Client: How does a binder grip a site where aromatic rings lie among small polar residues and arginines? My target is a KTSC domain-containing protein from Mesorhizobium.

Target sequence: MPSTSIRKTEYDPDKRVLSVWFVASGNRYEFEGVPPETFAAFRSAFAKGRYFNEHIRNRFRYRLADNNSG

Starting minibinder: NNLDLDEIDPDYSPDEVKAVKMARNFRRTAARVIAYVRKYGDREELEDHILEFKMALRDFKSLLKDSDSKVIKEALSVMEEQLARLLRLRAQ

Folding the sequences together gives this model.
């Protein structure tokens, strides 16, 4: 199931950066050093919000980005 | 002093504008999530939004923790109140 707190994601495999747009804050966050296999597992997860919270949110450095950077 | 989240003073700094907009979004989102969770009982939905609010608050506080702006401090207070509303619902 898609998470309703996550509006959308984009992954840059060359930079290994996962961008996540959150609904409530209106913010885009860039998660750094995310392996392609981790992104693939996230995309295929049944409970995407749970997967994100367990395997991505607290496992990779992230930064607040504006909507035009990154 | 009460912050008017529905108006953006043209004299606000960019950081103050961002703070007010974030506080407005938190209030609107908290109201929607609370209504949804009460109607459908979806506790994972509640948990996802609690985690998002915590992440956004942590980062915003870190970026602006040395600010003396009353507007930013009041916006942060509004945002923390919205997180508290979600936490209270989780405890029910």
């Amino acid at each position: 199931m898609p998470s309703t707190s996550i509006r959308k994601t984009e992954y840059d495999p060359d930079k290994r950066v996962l961008s996540v747009w959150f609904v409530a804050s209106g913010n885009r966050y860039e998660f750094e050093g995310v392996p392609p296999e981790t992104f693939a597992a996230f995309r295929s997860a049944f409970a995407k919000g749970r997967y994100f919270n367990e395997h991505i949110r607290n496992r990779f450095r992230y930064r607040l980005a504006d909507n035009n950077s990154g | 002093n009460n912050l008017d989240l529905d108006e953006i003073d043209p004299d606000y700094s960019p950081d103050e504008v961002k703070a007010v907009k974030m506080a407005r979004n938190f209030r609107r989102t908290a109201a929607r999530v609370i209504a949804y969770v009460r109607k459908y009982g979806d506790r994972e939905e509640l948990e996802d939004h609690i985690l998002e609010f915590k992440m956004a608050l942590r980062d915003f506080k870190s970026l602006l923790k040395d600010s003396d702006s009353k507007v930013i401090k009041e916006a942060l207070s509004v945002m923390e109140e919205q997180l508290a509303r979600l936490l209270r619902l989780r405890a029910q």

Consultant: It has to cover nonpolar surface without stranding polar groups away from water. Each binding effect I describe, like each structure, comes from a predictive model and not from a bench measurement.

Client: The first trial puts aspartate in place of Glu44, in the binder's second helix. The glutamate forms a salt bridge with target Arg50.

Consultant: Computed binding goes up, and this becomes the running best. Asp44 keeps the negative charge but only grazes Arg50, so the contacts don't explain the gain.

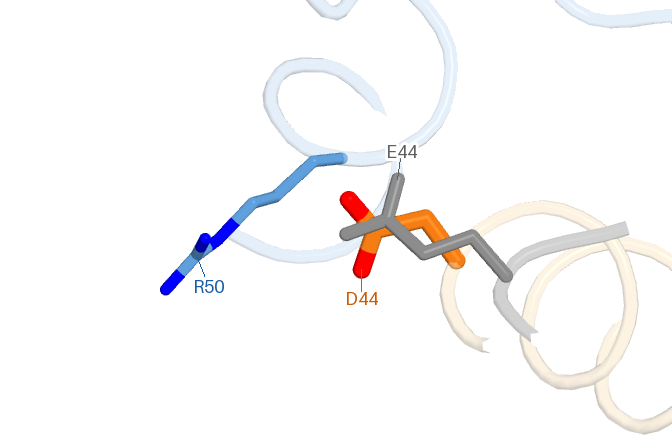
Aspartate (orange) in place of binder Glu44 (gray), with target Arg50 (blue). Dashes in these pictures mark polar contacts in a single prediction; the text follows the consensus of the predictions, so the two can differ.

Client: What about phenylalanine in place of Met55? That second-helix residue rests against target Phe22, Tyr29, Arg57 and Tyr62.

Consultant: It underperforms in silico, so methionine stays. No reliable pose emerges. Perhaps a flexible chain fits among those rings where a rigid one cannot.

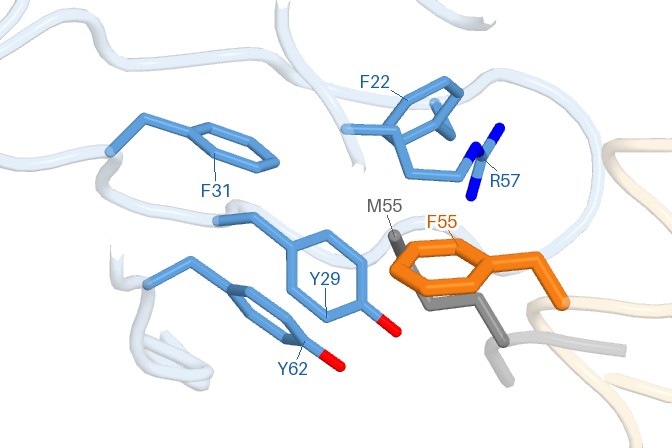
Phenylalanine in place of binder Met55, with target Phe22, Tyr29, Phe31, Arg57 and Tyr62.

Client: And tyrosine in place of Glu52? Also in the second helix, the glutamate touches target Phe22 and Ala24 and hydrogen bonds to the backbone of Ala24 and Ser25.

Consultant: Computed binding goes down sharply, and the binder cannot be placed with confidence. The ring may be too bulky for this spot.

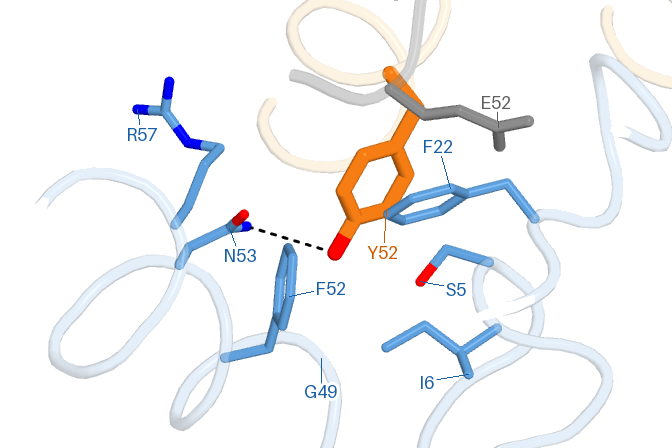
Tyrosine in place of binder Glu52, with target residues including Phe22, Phe52 and Asn53.

Client: Further along that helix comes serine in place of Leu63, which just brushes target Leu64.

Consultant: The variant underperforms badly in silico and has no dependable pose. So faint a contact hardly explains that. Serine is small, polar and a poorer helix former, so it may unsettle the binder itself.

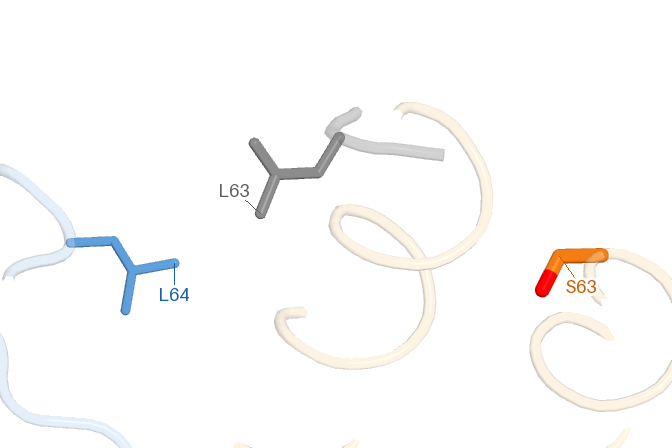
Serine in place of binder Leu63, laid onto the earlier design's pose, with target Leu64.

Client: What about isoleucine in place of Glu52, the residue that meets target Phe22 and bonds to the backbone of Ala24 and Ser25?

Consultant: Computed binding goes up by a large margin, giving a new running best. Binder Ile52 nestles against target Phe22 and Phe52. The target loop finds other partners: binder Asn25 shifts from Ala24 to hydrogen bond with the Ser25 backbone, and binder Phe26 bonds to Ala24, backbone to backbone. Binder Glu45 stops packing against target Thr4, and binder Asp48 loses its bond to target Asn53. A branched hydrocarbon probably suits the two rings much better than a charge that is costly to bury.

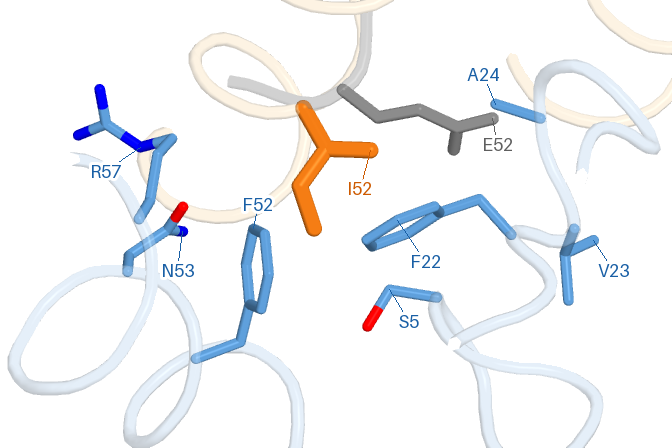
Isoleucine in place of binder Glu52, with target residues including Phe22, Ala24 and Phe52.

Client: The next trial has proline in place of Ile72, a third-helix residue with no lasting target contact.

Consultant: Computed binding is about level, so the swap isn't kept. Proline makes no steady contact either, though binder Glu45 gains a hydrogen bond to the backbone of target Ser3. Any strain from proline apparently matters little to the interface.

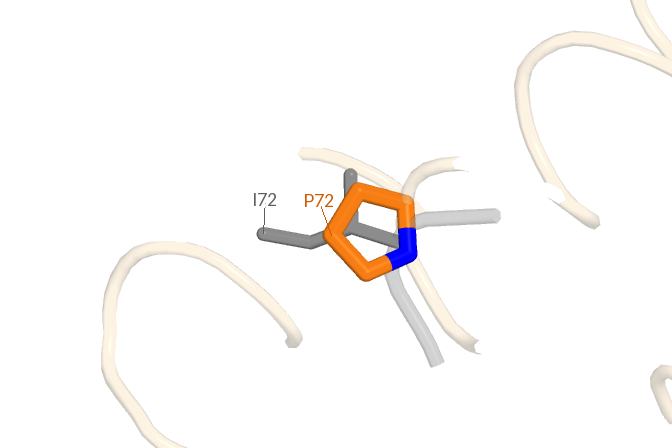
Proline in place of binder Ile72, with no target residue near enough to draw.

Client: How does alanine fare in place of Ile52, which lies against target Phe22 and Phe52?

Consultant: It heavily underperforms the running best in silico. Alanine reaches only Phe22, and binder Asn25 and Phe26 lose their hydrogen bonds to the target loop. New contacts, including a salt bridge from binder Asp44 to target Arg50, don't compensate. A methyl group seems too small to fill the space.

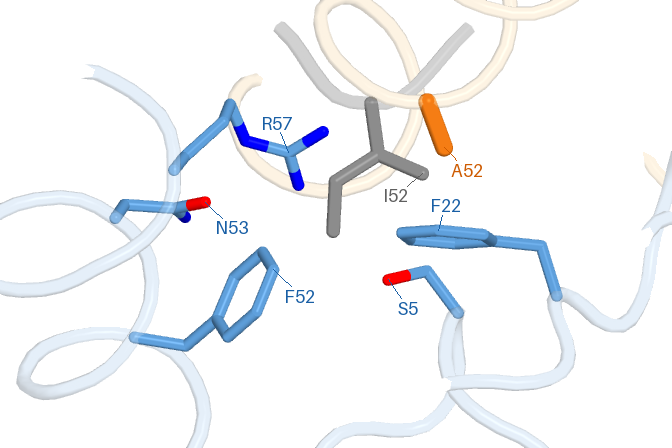
Alanine in place of binder Ile52, with target residues including Phe22 and Phe52.

Client: And threonine in place of Ile52, beside the same two rings?

Consultant: Computed binding goes down steeply. Threonine touches target Ser5 and Phe22 but misses Phe52, while binder Met22 and Asp59 stop packing against target Ser25 and Tyr62, respectively. Threonine branches as isoleucine does, which suggests that length and nonpolar character are needed too.

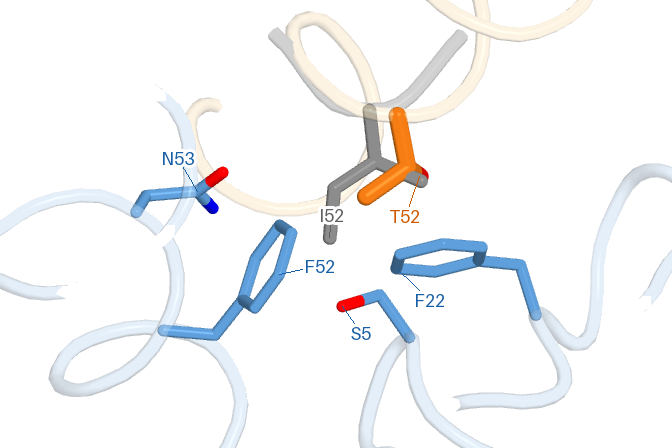
Threonine in place of binder Ile52, with target Ser5, Phe22, Phe52 and Asn53.

Client: One trial pairs aspartate in place of Arg32 with asparagine in place of Ile52. The arginine, in the first helix, skims target Val23, and the isoleucine contacts both phenylalanines.

Consultant: Together they underperform severely in silico. Asp32 has no stable contact. Asn52 hydrogen bonds to target Ser5 and Arg57 and touches Phe22, but loses Phe52, and the loop bonds from binder Asn25 and Phe26 disappear. Polar bonds may be a poor substitute for covering the rings, though neither swap is tested alone.

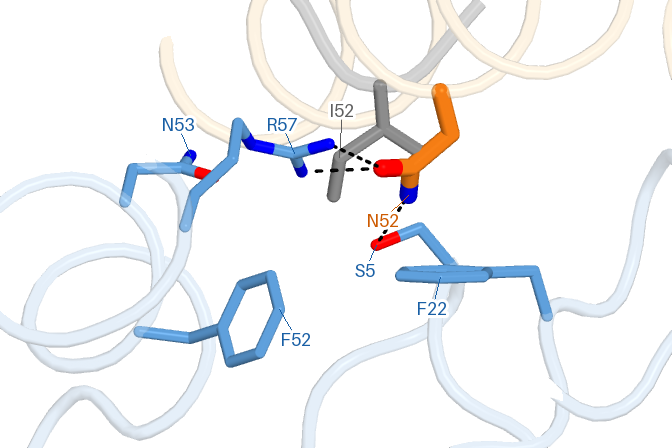
Asparagine in place of binder Ile52, with target residues including Ser5, Phe22 and Arg57.

Client: What happens with tryptophan in place of Asp59? This second-helix aspartate lies against target Tyr29 and Tyr62 and hydrogen bonds to both.

Consultant: Computed binding goes far down, with no trustworthy pose. A small carboxylate can accept bonds from both tyrosine hydroxyls, whereas an indole probably forfeits them and crowds the site.

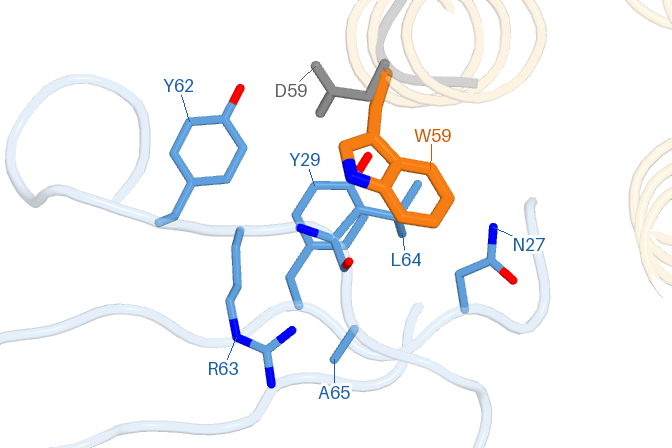
Tryptophan in place of binder Asp59, laid onto the earlier design's pose, with target residues including Tyr29 and Tyr62.

Client: Now take tyrosine in place of both Ile52 and Met55. Each touches target Phe22 and Phe52, and the methionine also reaches Tyr29 and Arg57.

Consultant: The pair greatly underperforms in silico, and its placement is uncertain. I can't divide the blame, but crowding would fit the earlier results with rings at either position.

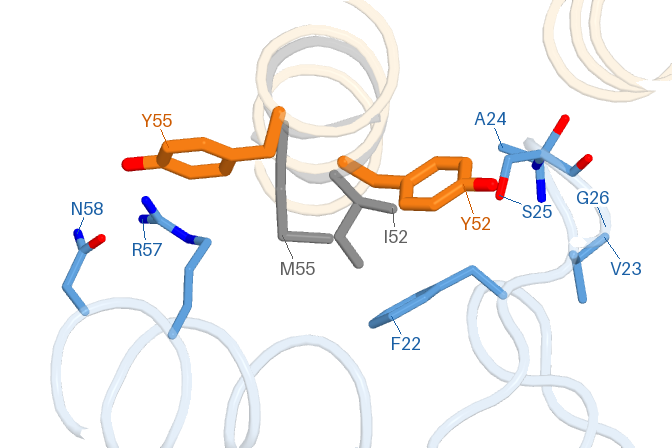
Tyrosines in place of binder Ile52 and Met55, laid onto the earlier design's pose, with target residues including Phe22 and Arg57.

Client: How about arginine in place of Glu45, with methionine in place of Leu63? In the second helix, the glutamate lightly touches target Thr4 and Arg50, and the leucine grazes target Leu64.

Consultant: Computed binding hardly moves, and neither is kept. Arg45 only skims target Ser3, Thr4 and Arg50, while Met63 settles against Leu64. The charge reversal may be tolerated because that position is so loosely engaged.

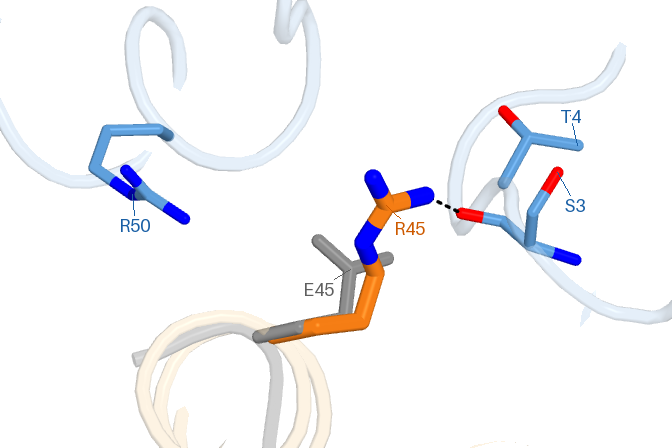
Arginine in place of binder Glu45, with target Ser3, Thr4 and Arg50.

Client: Another second-helix pair is glutamine in place of Glu47 and methionine in place of Phe53. The glutamate has no steady partner on the target, and the phenylalanine leans on target Ala24.

Consultant: This design outperforms in silico, so both swaps join the running best. Gln47 still lacks a partner, Met53 keeps the Ala24 contact, and binder Asp48 now meets target Gly49. A more pliable side chain or the removal of a charge might help, but neither swap can take the credit alone.

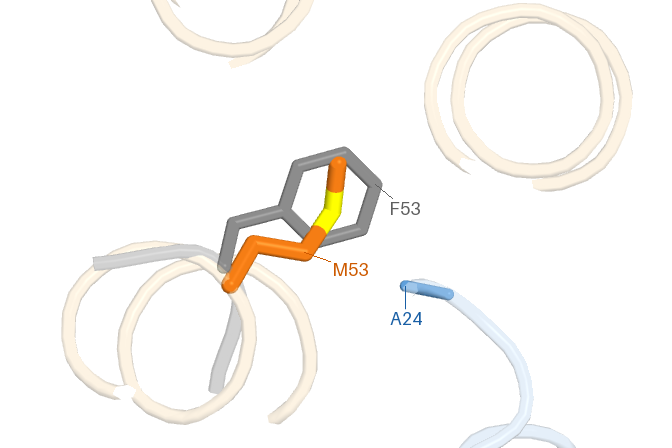
Methionine in place of binder Phe53, with target Ala24.

Client: And tyrosine in place of Leu51, which sits in that helix against target Asn53 and Arg57?

Consultant: Computed binding goes down. Tyrosine keeps both partners, but binder Asp48 parts from target Gly49, and binder Met53 from target Ala24. The larger ring may nudge the helix out of position.

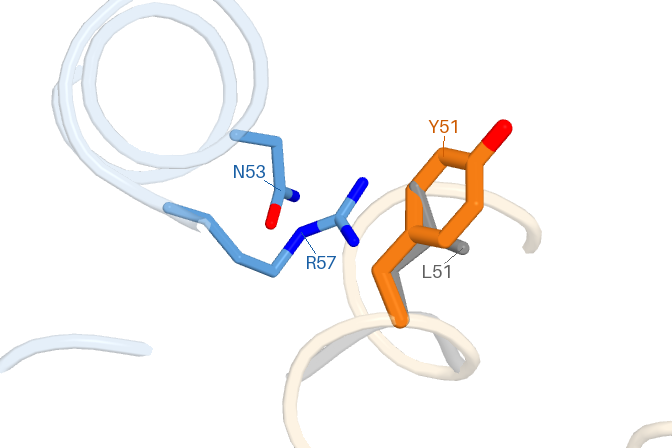
Tyrosine in place of binder Leu51, with target Asn53 and Arg57.

Client: In the first helix, what does glutamine do in place of Lys18? The lysine makes glancing contact with target Asp66 and Asn67.

Consultant: It roughly ties in silico, so lysine stays. Glutamine hydrogen bonds to target Asn27, while binder Asp48 loses target Gly49. The new bond may be worth little more than one to water.

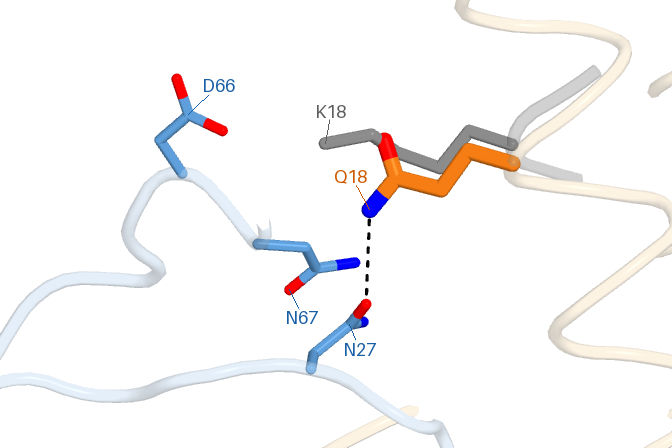
Glutamine in place of binder Lys18, with target Asn27, Asp66 and Asn67.

Client: What about methionine in place of Leu63 by itself, where leucine only brushes target Leu64?

Consultant: Computed binding is essentially unchanged, and the running best stands. Methionine sits more fully against Leu64, and binder Asp48 slips off target Gly49. Given the serine result, a sizeable nonpolar residue may matter more here than the contact itself.

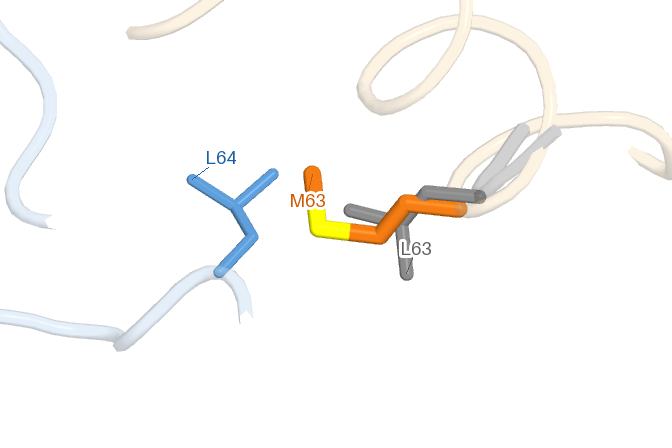
Methionine in place of binder Leu63, with target Leu64.

Client: Consider serine in place of Asn25 with glutamate in place of Lys70. The first-helix asparagine touches target Ser25 and bonds to its backbone, while the third-helix lysine has no regular contact.

Consultant: The result is about even in silico, and neither carries forward. The binder's new serine bonds to the backbone of target Val23 and Ala24, and Glu70 remains unengaged. One small polar residue seems able to stand in for another along this loop.

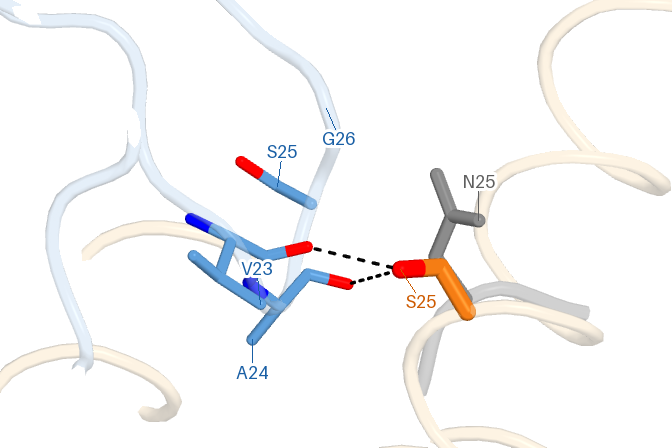
Serine in place of binder Asn25, with target Val23, Ala24, Ser25 and Gly26.

Client: Then there is histidine in place of Phe26 with methionine in place of Arg32, both in the first helix. Phe26 covers target Ala24 and Ser25 and shares a backbone bond with Ala24. Arg32 grazes target Thr4 and Val23.

Consultant: Computed binding goes down a long way. His26 retains the bond and packing with Ala24 but loses Ser25, Met32 has no steady contact, and binder Asp48 leaves target Gly49. The smaller, more polar ring may cover the loop less well, although either swap could be responsible.

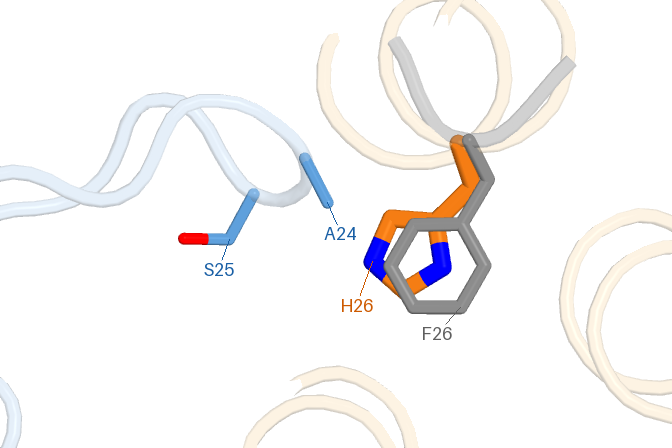
Histidine in place of binder Phe26, with target Ala24 and Ser25.

Client: And phenylalanine in place of Arg58, which hydrogen bonds from the second helix to target Tyr62?

Consultant: Computed binding holds about steady, so arginine remains. Phenylalanine finds no lasting contact, suggesting that the lost bond contributes little.

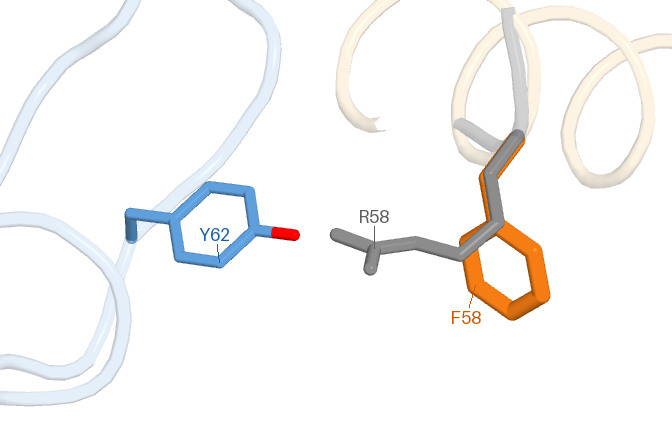
Phenylalanine in place of binder Arg58, with target Tyr62.

Client: Which design is best overall?

Consultant: The one with aspartate in place of Glu44, glutamine in place of Glu47, isoleucine in place of Glu52 and methionine in place of Phe53. It far outperforms the start in silico, and its interface is confidently predicted.

Final sequence: NNLDLDEIDPDYSPDEVKAVKMARNFRRTAARVIAYVRKYGDRDELQDHILIMKMALRDFKSLLKDSDSKVIKEALSVMEEQLARLLRLRAQ

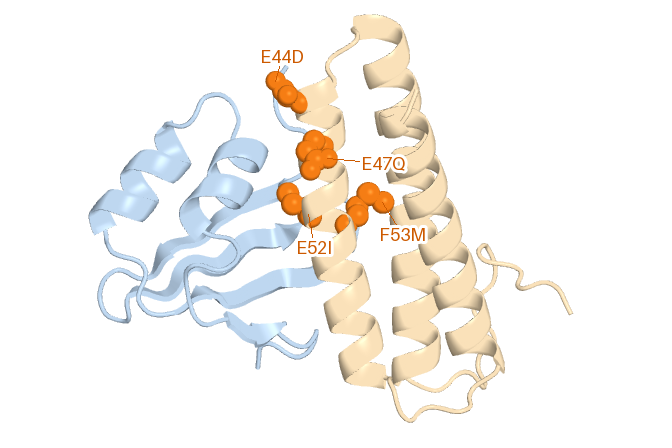
The final complex, with the target pale blue, the binder pale orange and side chains that differ from the start as orange spheres.

Client: So what does this target want from a binder?

Consultant: The predictions favor a nonpolar center of moderate size: binder Ile52 against target Phe22 and Phe52, and flexible Met55 against those rings, Tyr29 and Arg57. Beside that center, they favor leucine at binder position 51, against target Asn53 and Arg57, and a small hydrogen bond acceptor, Asp59, for target Tyr29 and Tyr62.

The target's Ala24 and Ser25 loop is held in the model by a small polar residue at binder position 25 and by Phe26, with Met53 alongside. Binder Asp44 and Asp48 meet target Arg50, with Asp48 supplying the salt bridge.

The predictions argue against aromatic rings at binder positions 51, 52, 55 and 59, a tiny, polar or charged residue at 52, serine at 63, and histidine at 26 combined with methionine at 32. Extra contacts at the rim do little for computed binding, so the close nonpolar fit at the center comes first.